# Side-chain swaps in a minibinder against FMN reductase

The target is FMN reductase.

Target sequence: MATVLSVSGSPSVSSRTAKLLRHLDARLTAQGHEVVPLDVRTIPAEALLGADFRHPAIVEVTELFERADGVVIGTPVYKAAYSGVLKALLDLLPQYALTGRTVLPLATGGTTAHVLAIDYALRPVLSSMGARHIVPGWFTLDKDITVAEDGKVTVAPNSAEALGQVVDQFLTALGRWRHPLTQPAAPEAQVPFASWPPGPLRGLRQHPLASRPPRRPECRSSSEPRGRPGPG

Starting binder: MTAQELKRELFELLFTGDEDDDEEFEKSIEKMFNKVKDLYYKTVQEFEDNGGDDEELKQDLEMLAWLLRMLSRALKMIEVQNRNQ

Backbone model:
């Protein structure tokens, strides 16, 4: 059993992002985990926007992060990135608030063009906060999340299957890292960005770099030019 | 493809894609994936040809592998979304 903090970064009461997360929380609870939901919109705006680290709500949230073994972070995609209210909260947490935690990033939005938002915008922020492992996550189209009048959430079948797979990846990673001092030595296999080689590359010969420990994503200004430089 | 050309195409893909043309965006992701994949394999060959200890090539391979993972995840999400229609 692990403690999972389930964070919705949506500013909206009727958010499909929040509805999706609460729907997934039930899957985590059914597997015997303690799930603590957190809707960032419920944090007083003056605390977030005034950077009031001493506000009781901010102190409480910081303690929730400290106690969590894993964190699920869901956000609507705004301007190709995570929501401003989510970032306002993250800015108030300690620099390495995610040290030792496994993270599942999730995003929702209205257009296919946002499929890159997790990896390009959110993952670098989470890595900078010291996350032990960030699983691949998933972007779900708003239209694939149906909320009935009674509040019941239904996810389109293929999206539901894909979400289940990334939740299972999160739970597998969470179990691997939860108790390093009271478990047999952890396997050396750290799989950066979920799995390597990626699906389209699965038929390629194993390359030694593909099995090396993960590195944090970085925005490089260049990649190797065609004519390789000689050894220095 | 040069490093500056790759950077420009990635920027255009991330920030200037037309949200109103899902088919054009999908093709751009596929095109970028194939370009990065081709560069990755060339770089793997060069790394092996140099004895597997060139630090700059090693860093380039790690960046290219990261890009391939990102683009692969994007293609998977697009495929799943298309099957729901």

All structures and binding effects here are computational predictions, with no experimental measurements behind them.

## Round 1: Y41F

Y41, on the binder's second helix, rests against target L204, and this swap removes its hydroxyl. Predicted affinity is essentially unchanged. F41 finds no lasting partner, which suggests the L204 contact contributes little. The starting design remains the incumbent.

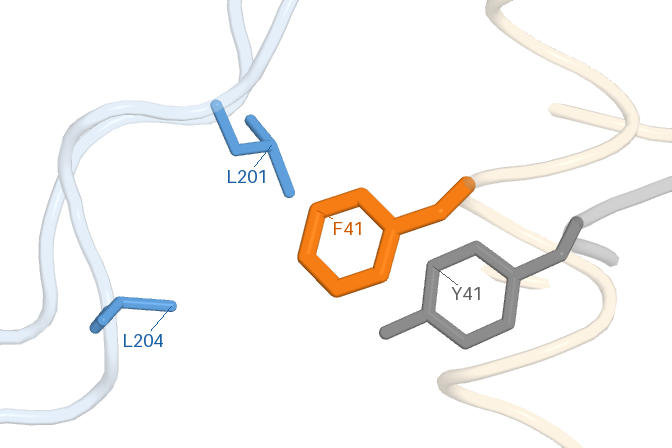
Y41F near target L201 and L204, with the old side chain gray, the new one orange and target residues blue. Only one of the repeated predictions is pictured each time, with dashes for its possible hydrogen bonds; the text counts only contacts that most of the models share.

## Round 2: F25Y

Binder F25, also on helix 2, lies against target T112, A113 and V115. Adding a hydroxyl leaves predicted affinity about level. Y25 hydrogen-bonds to the A113 backbone but lets go of V115, so a polar gain may offset a hydrophobic loss. The swap is not kept.

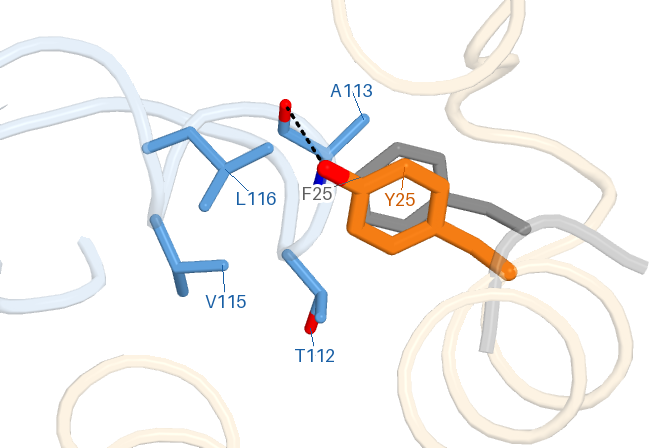
F25Y beside target T112, A113, V115 and L116.

## Round 3: Q81R

On binder helix 3, Q81 hydrogen-bonds to target T112 and leans on L141. With arginine here, predicted affinity decreases sharply, and the swap is dropped. No reliable binding arrangement emerges, so there are no new contacts to read. Plausibly, a longer, charged side chain cannot fit where glutamine satisfies both a polar and a greasy neighbour.

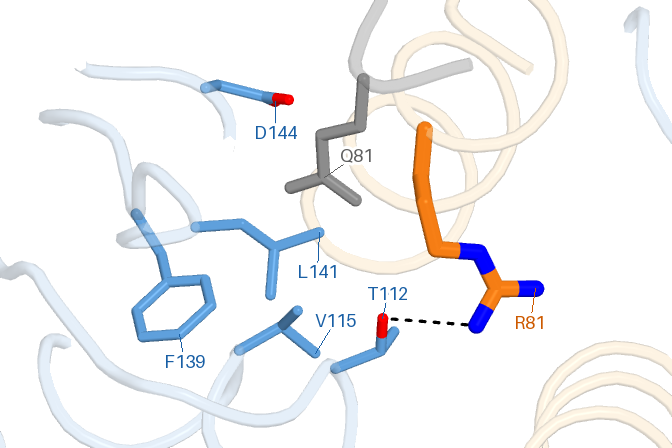
Q81R among target T112, V115, F139, L141 and D144.

## Round 4: L57I

L57, on binder helix 3, has no regular contact with the target. Predicted affinity holds steady with isoleucine. I57 makes no lasting contact either, so the reshaped side chain probably goes unnoticed by the target. The incumbent stays.

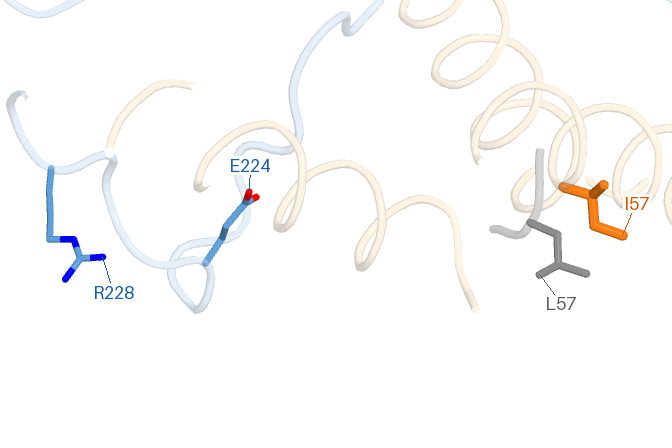
L57I with target E224 and R228.

## Round 5: Y41L

This swap replaces the binder tyrosine that touches target L204 with a smaller, aliphatic residue. There is no real change in predicted affinity, and it is set aside. Like phenylalanine, leucine loses L204, a further sign that this contact is dispensable.

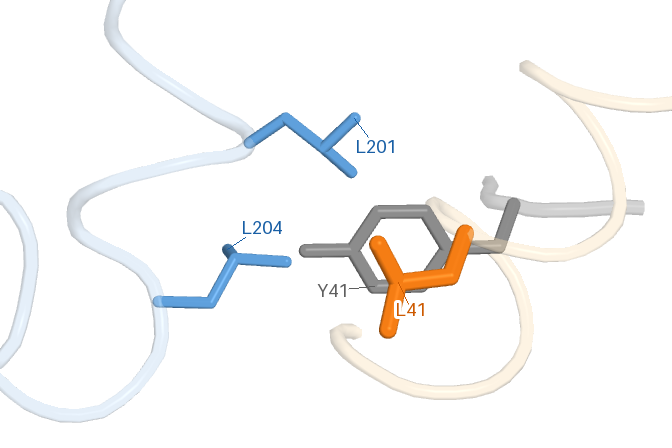
Y41L near target L201 and L204.

## Round 6: N84D

Near the end of binder helix 3, N84 hydrogen-bonds to target D144, N158 and S159 and to the N158 backbone, while nestling against A156 and N158. Predicted affinity increases, and N84D becomes the incumbent.

D84 gives up the bond to D144, now an uncomfortably close like charge, but keeps the other contacts and adds a bond to the S159 backbone. N158 and S159 sit at the start of a target helix, where free backbone NH groups welcome a carboxylate, and that likely outweighs the repulsion. The binder also resettles, bringing its Y40, K58 and L61 onto target F193, which may contribute.

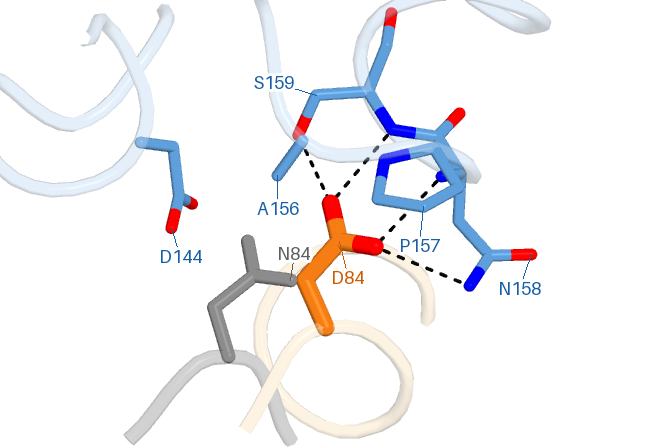
N84D with target D144, A156, P157, N158 and S159.

## Round 7: K58Y

In the new incumbent, K58 on helix 3 lies against target F193. Tyrosine makes little difference to predicted affinity and is not adopted. Y58 meets target L209 instead, while binder Y40 moves to target L201 and binder L61 leaves F193. One set of peripheral contacts seems to substitute for another.

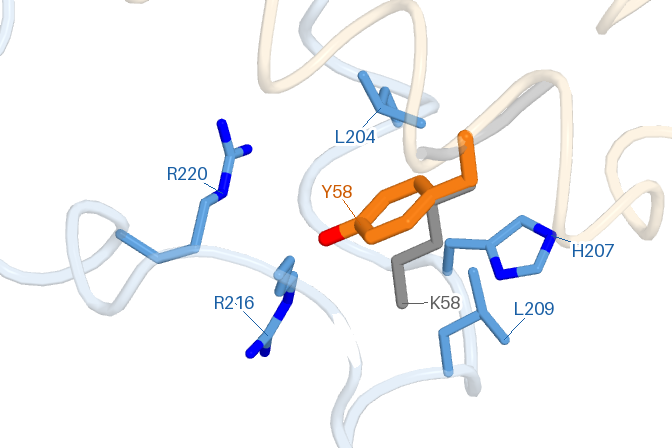
K58Y with target L204, H207, L209, R216 and R220, the old binder overlaid on the new pose.

## Round 8: F25Y+K58Y

Binder F25 touches target T112, A113 and V115, and binder K58 touches F193. Swapping both leaves predicted affinity about where it was. Y25 again trades V115 for the A113 backbone, while Y58 spreads over target L204, L209 and A210. The extra packing brings no evident benefit, and neither swap is kept.

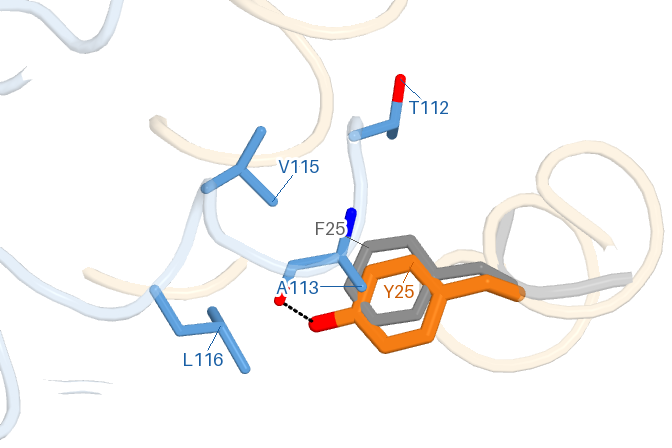
F25Y beside target T112, A113, V115 and L116, the old binder overlaid on the new pose.

## Round 9: K37R+K76N

K37 on binder helix 2 grazes target A210, and K76 on helix 3 lies along W138. Predicted affinity stays level, so the incumbent stands. R37 only brushes target L209, and N76 still reaches W138, suggesting that this contact needs neither lysine's length nor its charge.

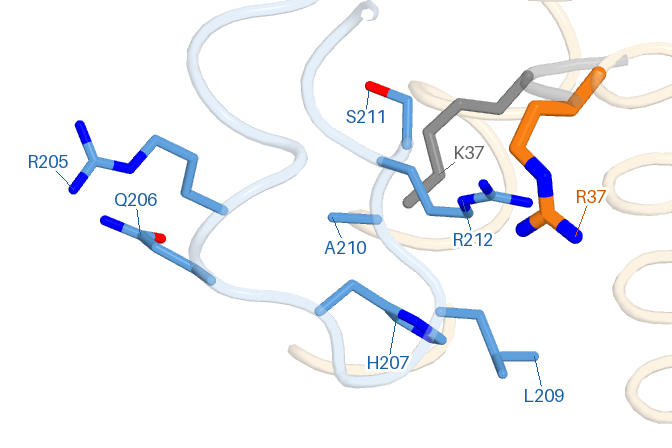
K37R near target R205, Q206, H207, L209, A210, S211 and R212.

## Round 10: D49E

Binder D49, on helix 2, has no consistent target partner. Lengthening it does not appreciably move predicted affinity, and the swap is dropped. E49 is no more engaged. Binder Y40, K58 and L61 all lose target F193 at no apparent cost, which casts doubt on that contact's role in round 6.

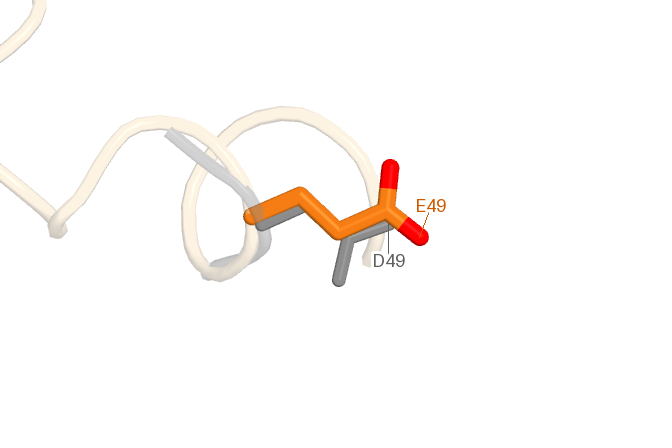
D49E, with the old binder overlaid on the new pose and no target residue close enough to draw.

## Round 11: E56K+L61P

On binder helix 3, E56 touches target P229 and L61 touches F193. Predicted affinity is much the same after both swaps, and neither carries forward. K56 and P61 make no stable target contact, while binder F47 picks up target L209. Proline usually disrupts helices, so this tolerance says little about how well the binder would fold.

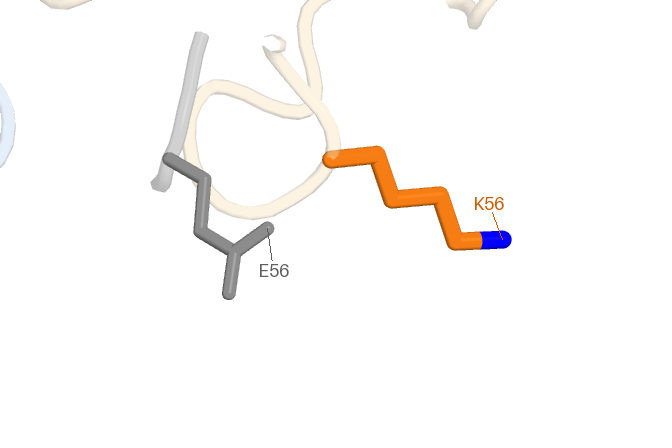
E56K, with the old binder overlaid on the new pose and no target residue within drawing range.

## Round 12: K37R+F47Y

Both positions are on binder helix 2, where K37 skims target A210 and F47 rests on F193. The pair yields no clear change in predicted affinity and is discarded. R37 and Y47 make only glancing contact with L209 and F193 respectively, probably too little to matter.

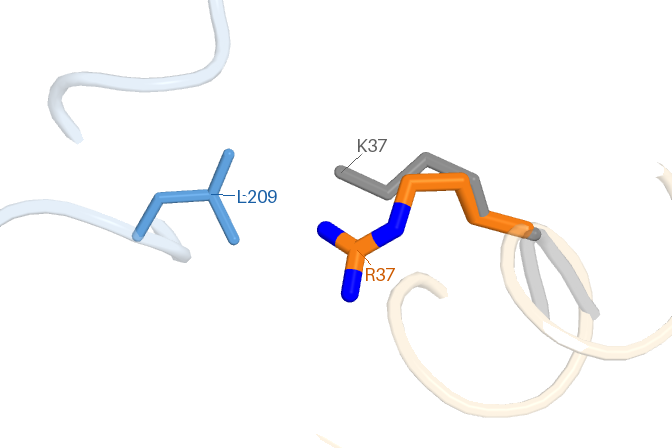
K37R near target L209, the old binder overlaid on the new pose.

## Round 13: K37R

Here binder K37, in faint contact with target A210, is swapped alone. Predicted affinity is flat, and the incumbent stays. This time R37 settles against target L201. Its partner varies between rounds, which suggests it has no well-defined site.

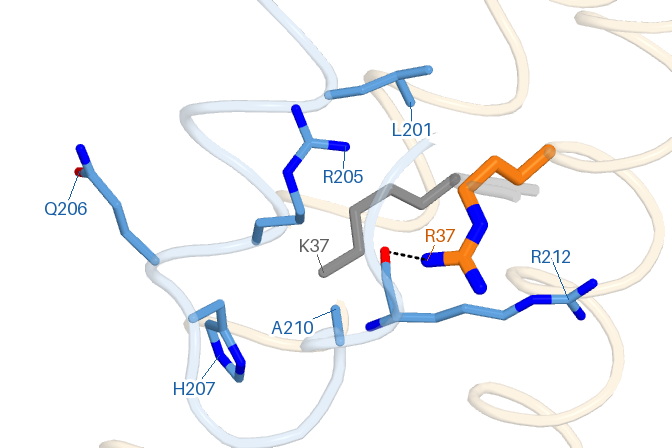
K37R with target L201, R205, Q206, H207, A210 and R212.

## Round 14: F11K+R73H

F11, on binder helix 1, has no persistent target contact. R73, on helix 3, forms a salt bridge with target D119 and touches P136, but also sits near the positive R123. Together the swaps increase predicted affinity, and both join N84D in the incumbent.

H73 hydrogen-bonds to D119, keeps P136 and adds a bond to the target's G137 backbone. Being largely neutral, it probably also relieves the repulsion from R123. K11 just reaches target Y120, and binder D22 gains T112 as the F193 contacts fall away. Histidine offers the readier explanation, but neither swap is tested alone, so the credit belongs to the pair.

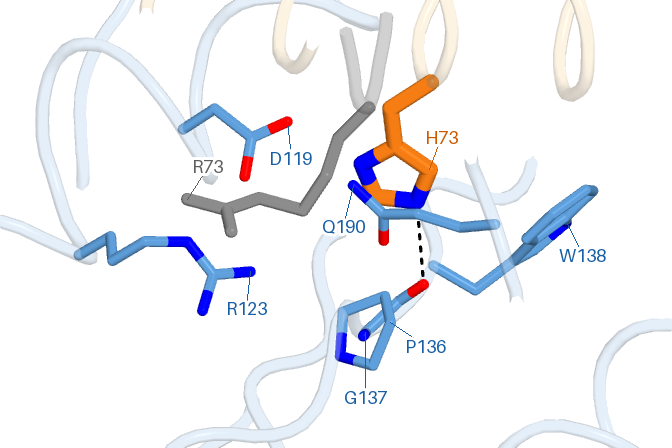
R73H among target D119, R123, P136, G137, W138 and Q190.

## Round 15: F47Y+R69M

Binder F47 now has no steady partner, and R69 on helix 3 lightly touches target Q190. Predicted affinity shows no meaningful shift, so both swaps are left behind. Y47 stays unengaged, while M69 lies against target W196 and P197. That hydrophobic pairing looks sensible, and the contacts do not explain why it brings no gain.

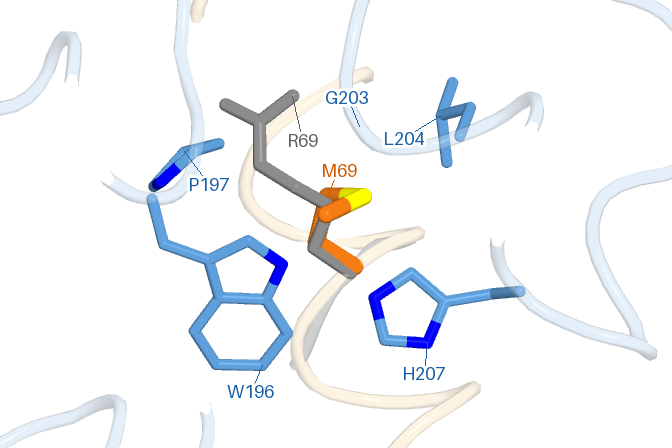
R69M with target W196, P197, G203, L204 and H207, the old binder overlaid on the new pose.

## Round 16: F47Y

Binder F47, with no lasting hold on the target, is now swapped by itself. The incumbent stays, as predicted affinity is effectively the same. Y47 has no regular partner either, presumably leaving its hydroxyl nothing on the target to bond with.

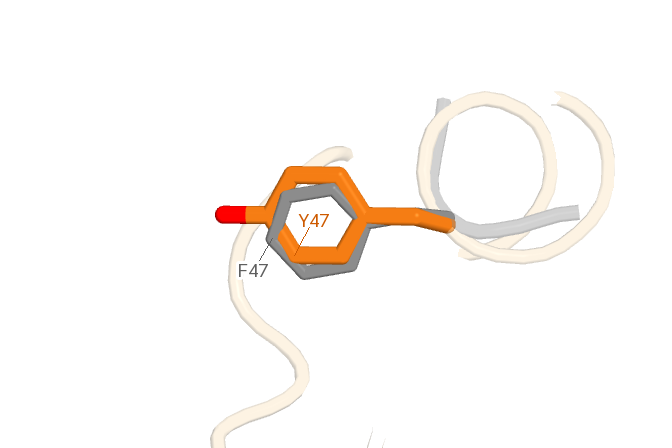
F47Y, with the old binder overlaid on the new pose and no target residue near enough to show.

## Round 17: E55Q

E55, on binder helix 3, makes no sustained target contact. Removing its charge leaves predicted affinity about even, and the swap is not retained. Q55 is equally detached, so charge here seems unimportant to the interface.

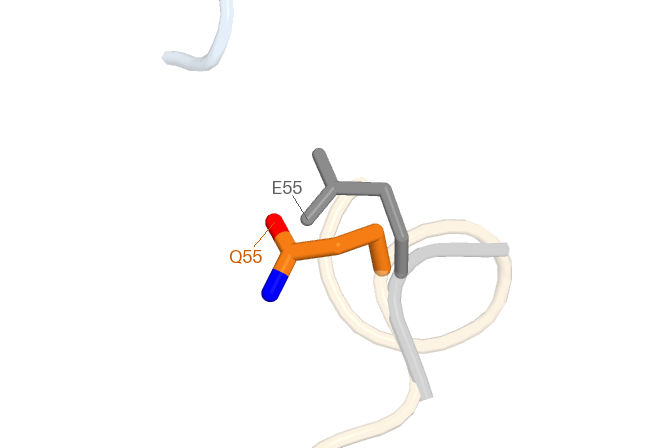
E55Q, with the old binder overlaid on the new pose and no target residue close enough to appear.

## Round 18: K58Y+H73Y

Binder K58 currently has no stable partner, whereas H73 hydrogen-bonds to target D119 and the G137 backbone and rests on P136. Predicted affinity decreases, and the pair is rejected.

Y58 reaches target L209, but Y73 keeps only P136 and loses both hydrogen bonds. Binder R69 also ends up near the like-charged target R123, and binder D22 leaves T112. Since K58Y was neutral in an earlier incumbent, the bulkier ring at 73 is the likelier cause, though it is not isolated here.

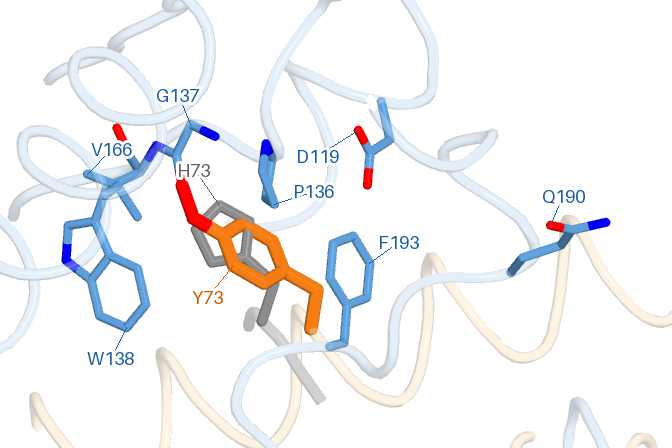
H73Y among target D119, P136, G137, W138, V166, Q190 and F193.

## The best design

The best design carries F11K+R73H+N84D. Its predicted affinity is far higher than the starting binder's, and its interface is modelled with confidence.

Final binder: MTAQELKRELKELLFTGDEDDDEEFEKSIEKMFNKVKDLYYKTVQEFEDNGGDDEELKQDLEMLAWLLRMLSHALKMIEVQNRDQ

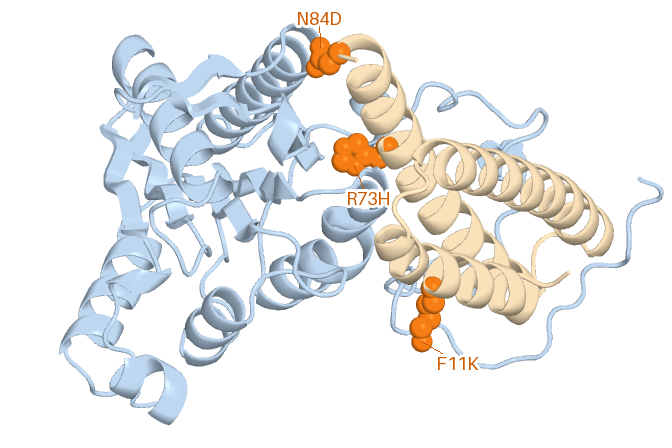
The final complex, with the target pale blue, the binder pale orange and the side chains that differ from the start as orange spheres.

## What this target wants

The predictions favor a hydrophobic core of contacts bordered by well-fitted hydrogen bonds. Binder L10, L14, F25, I29, M70, A74, M77 and I78 cover the target's T112 to Y120 stretch, notably V115 and L116, while binder M77 and V80 lie against target W138. Of these, only F25 is varied, and tyrosine offers no advantage.

Three polar positions on binder helix 3 stand out. Position 84 favors aspartate, accepting hydrogen bonds from target N158 and S159. Position 81 suits glutamine, between target T112 and L141. Position 73 appears to suit a compact histidine linking target D119 and the G137 backbone, though its gain comes alongside F11K.

The predictions argue strongly against arginine at 81 and more tentatively against tyrosine at 73. They also give little reason to chase target residues from F193 onward, where contacts come and go with little apparent effect on predicted affinity.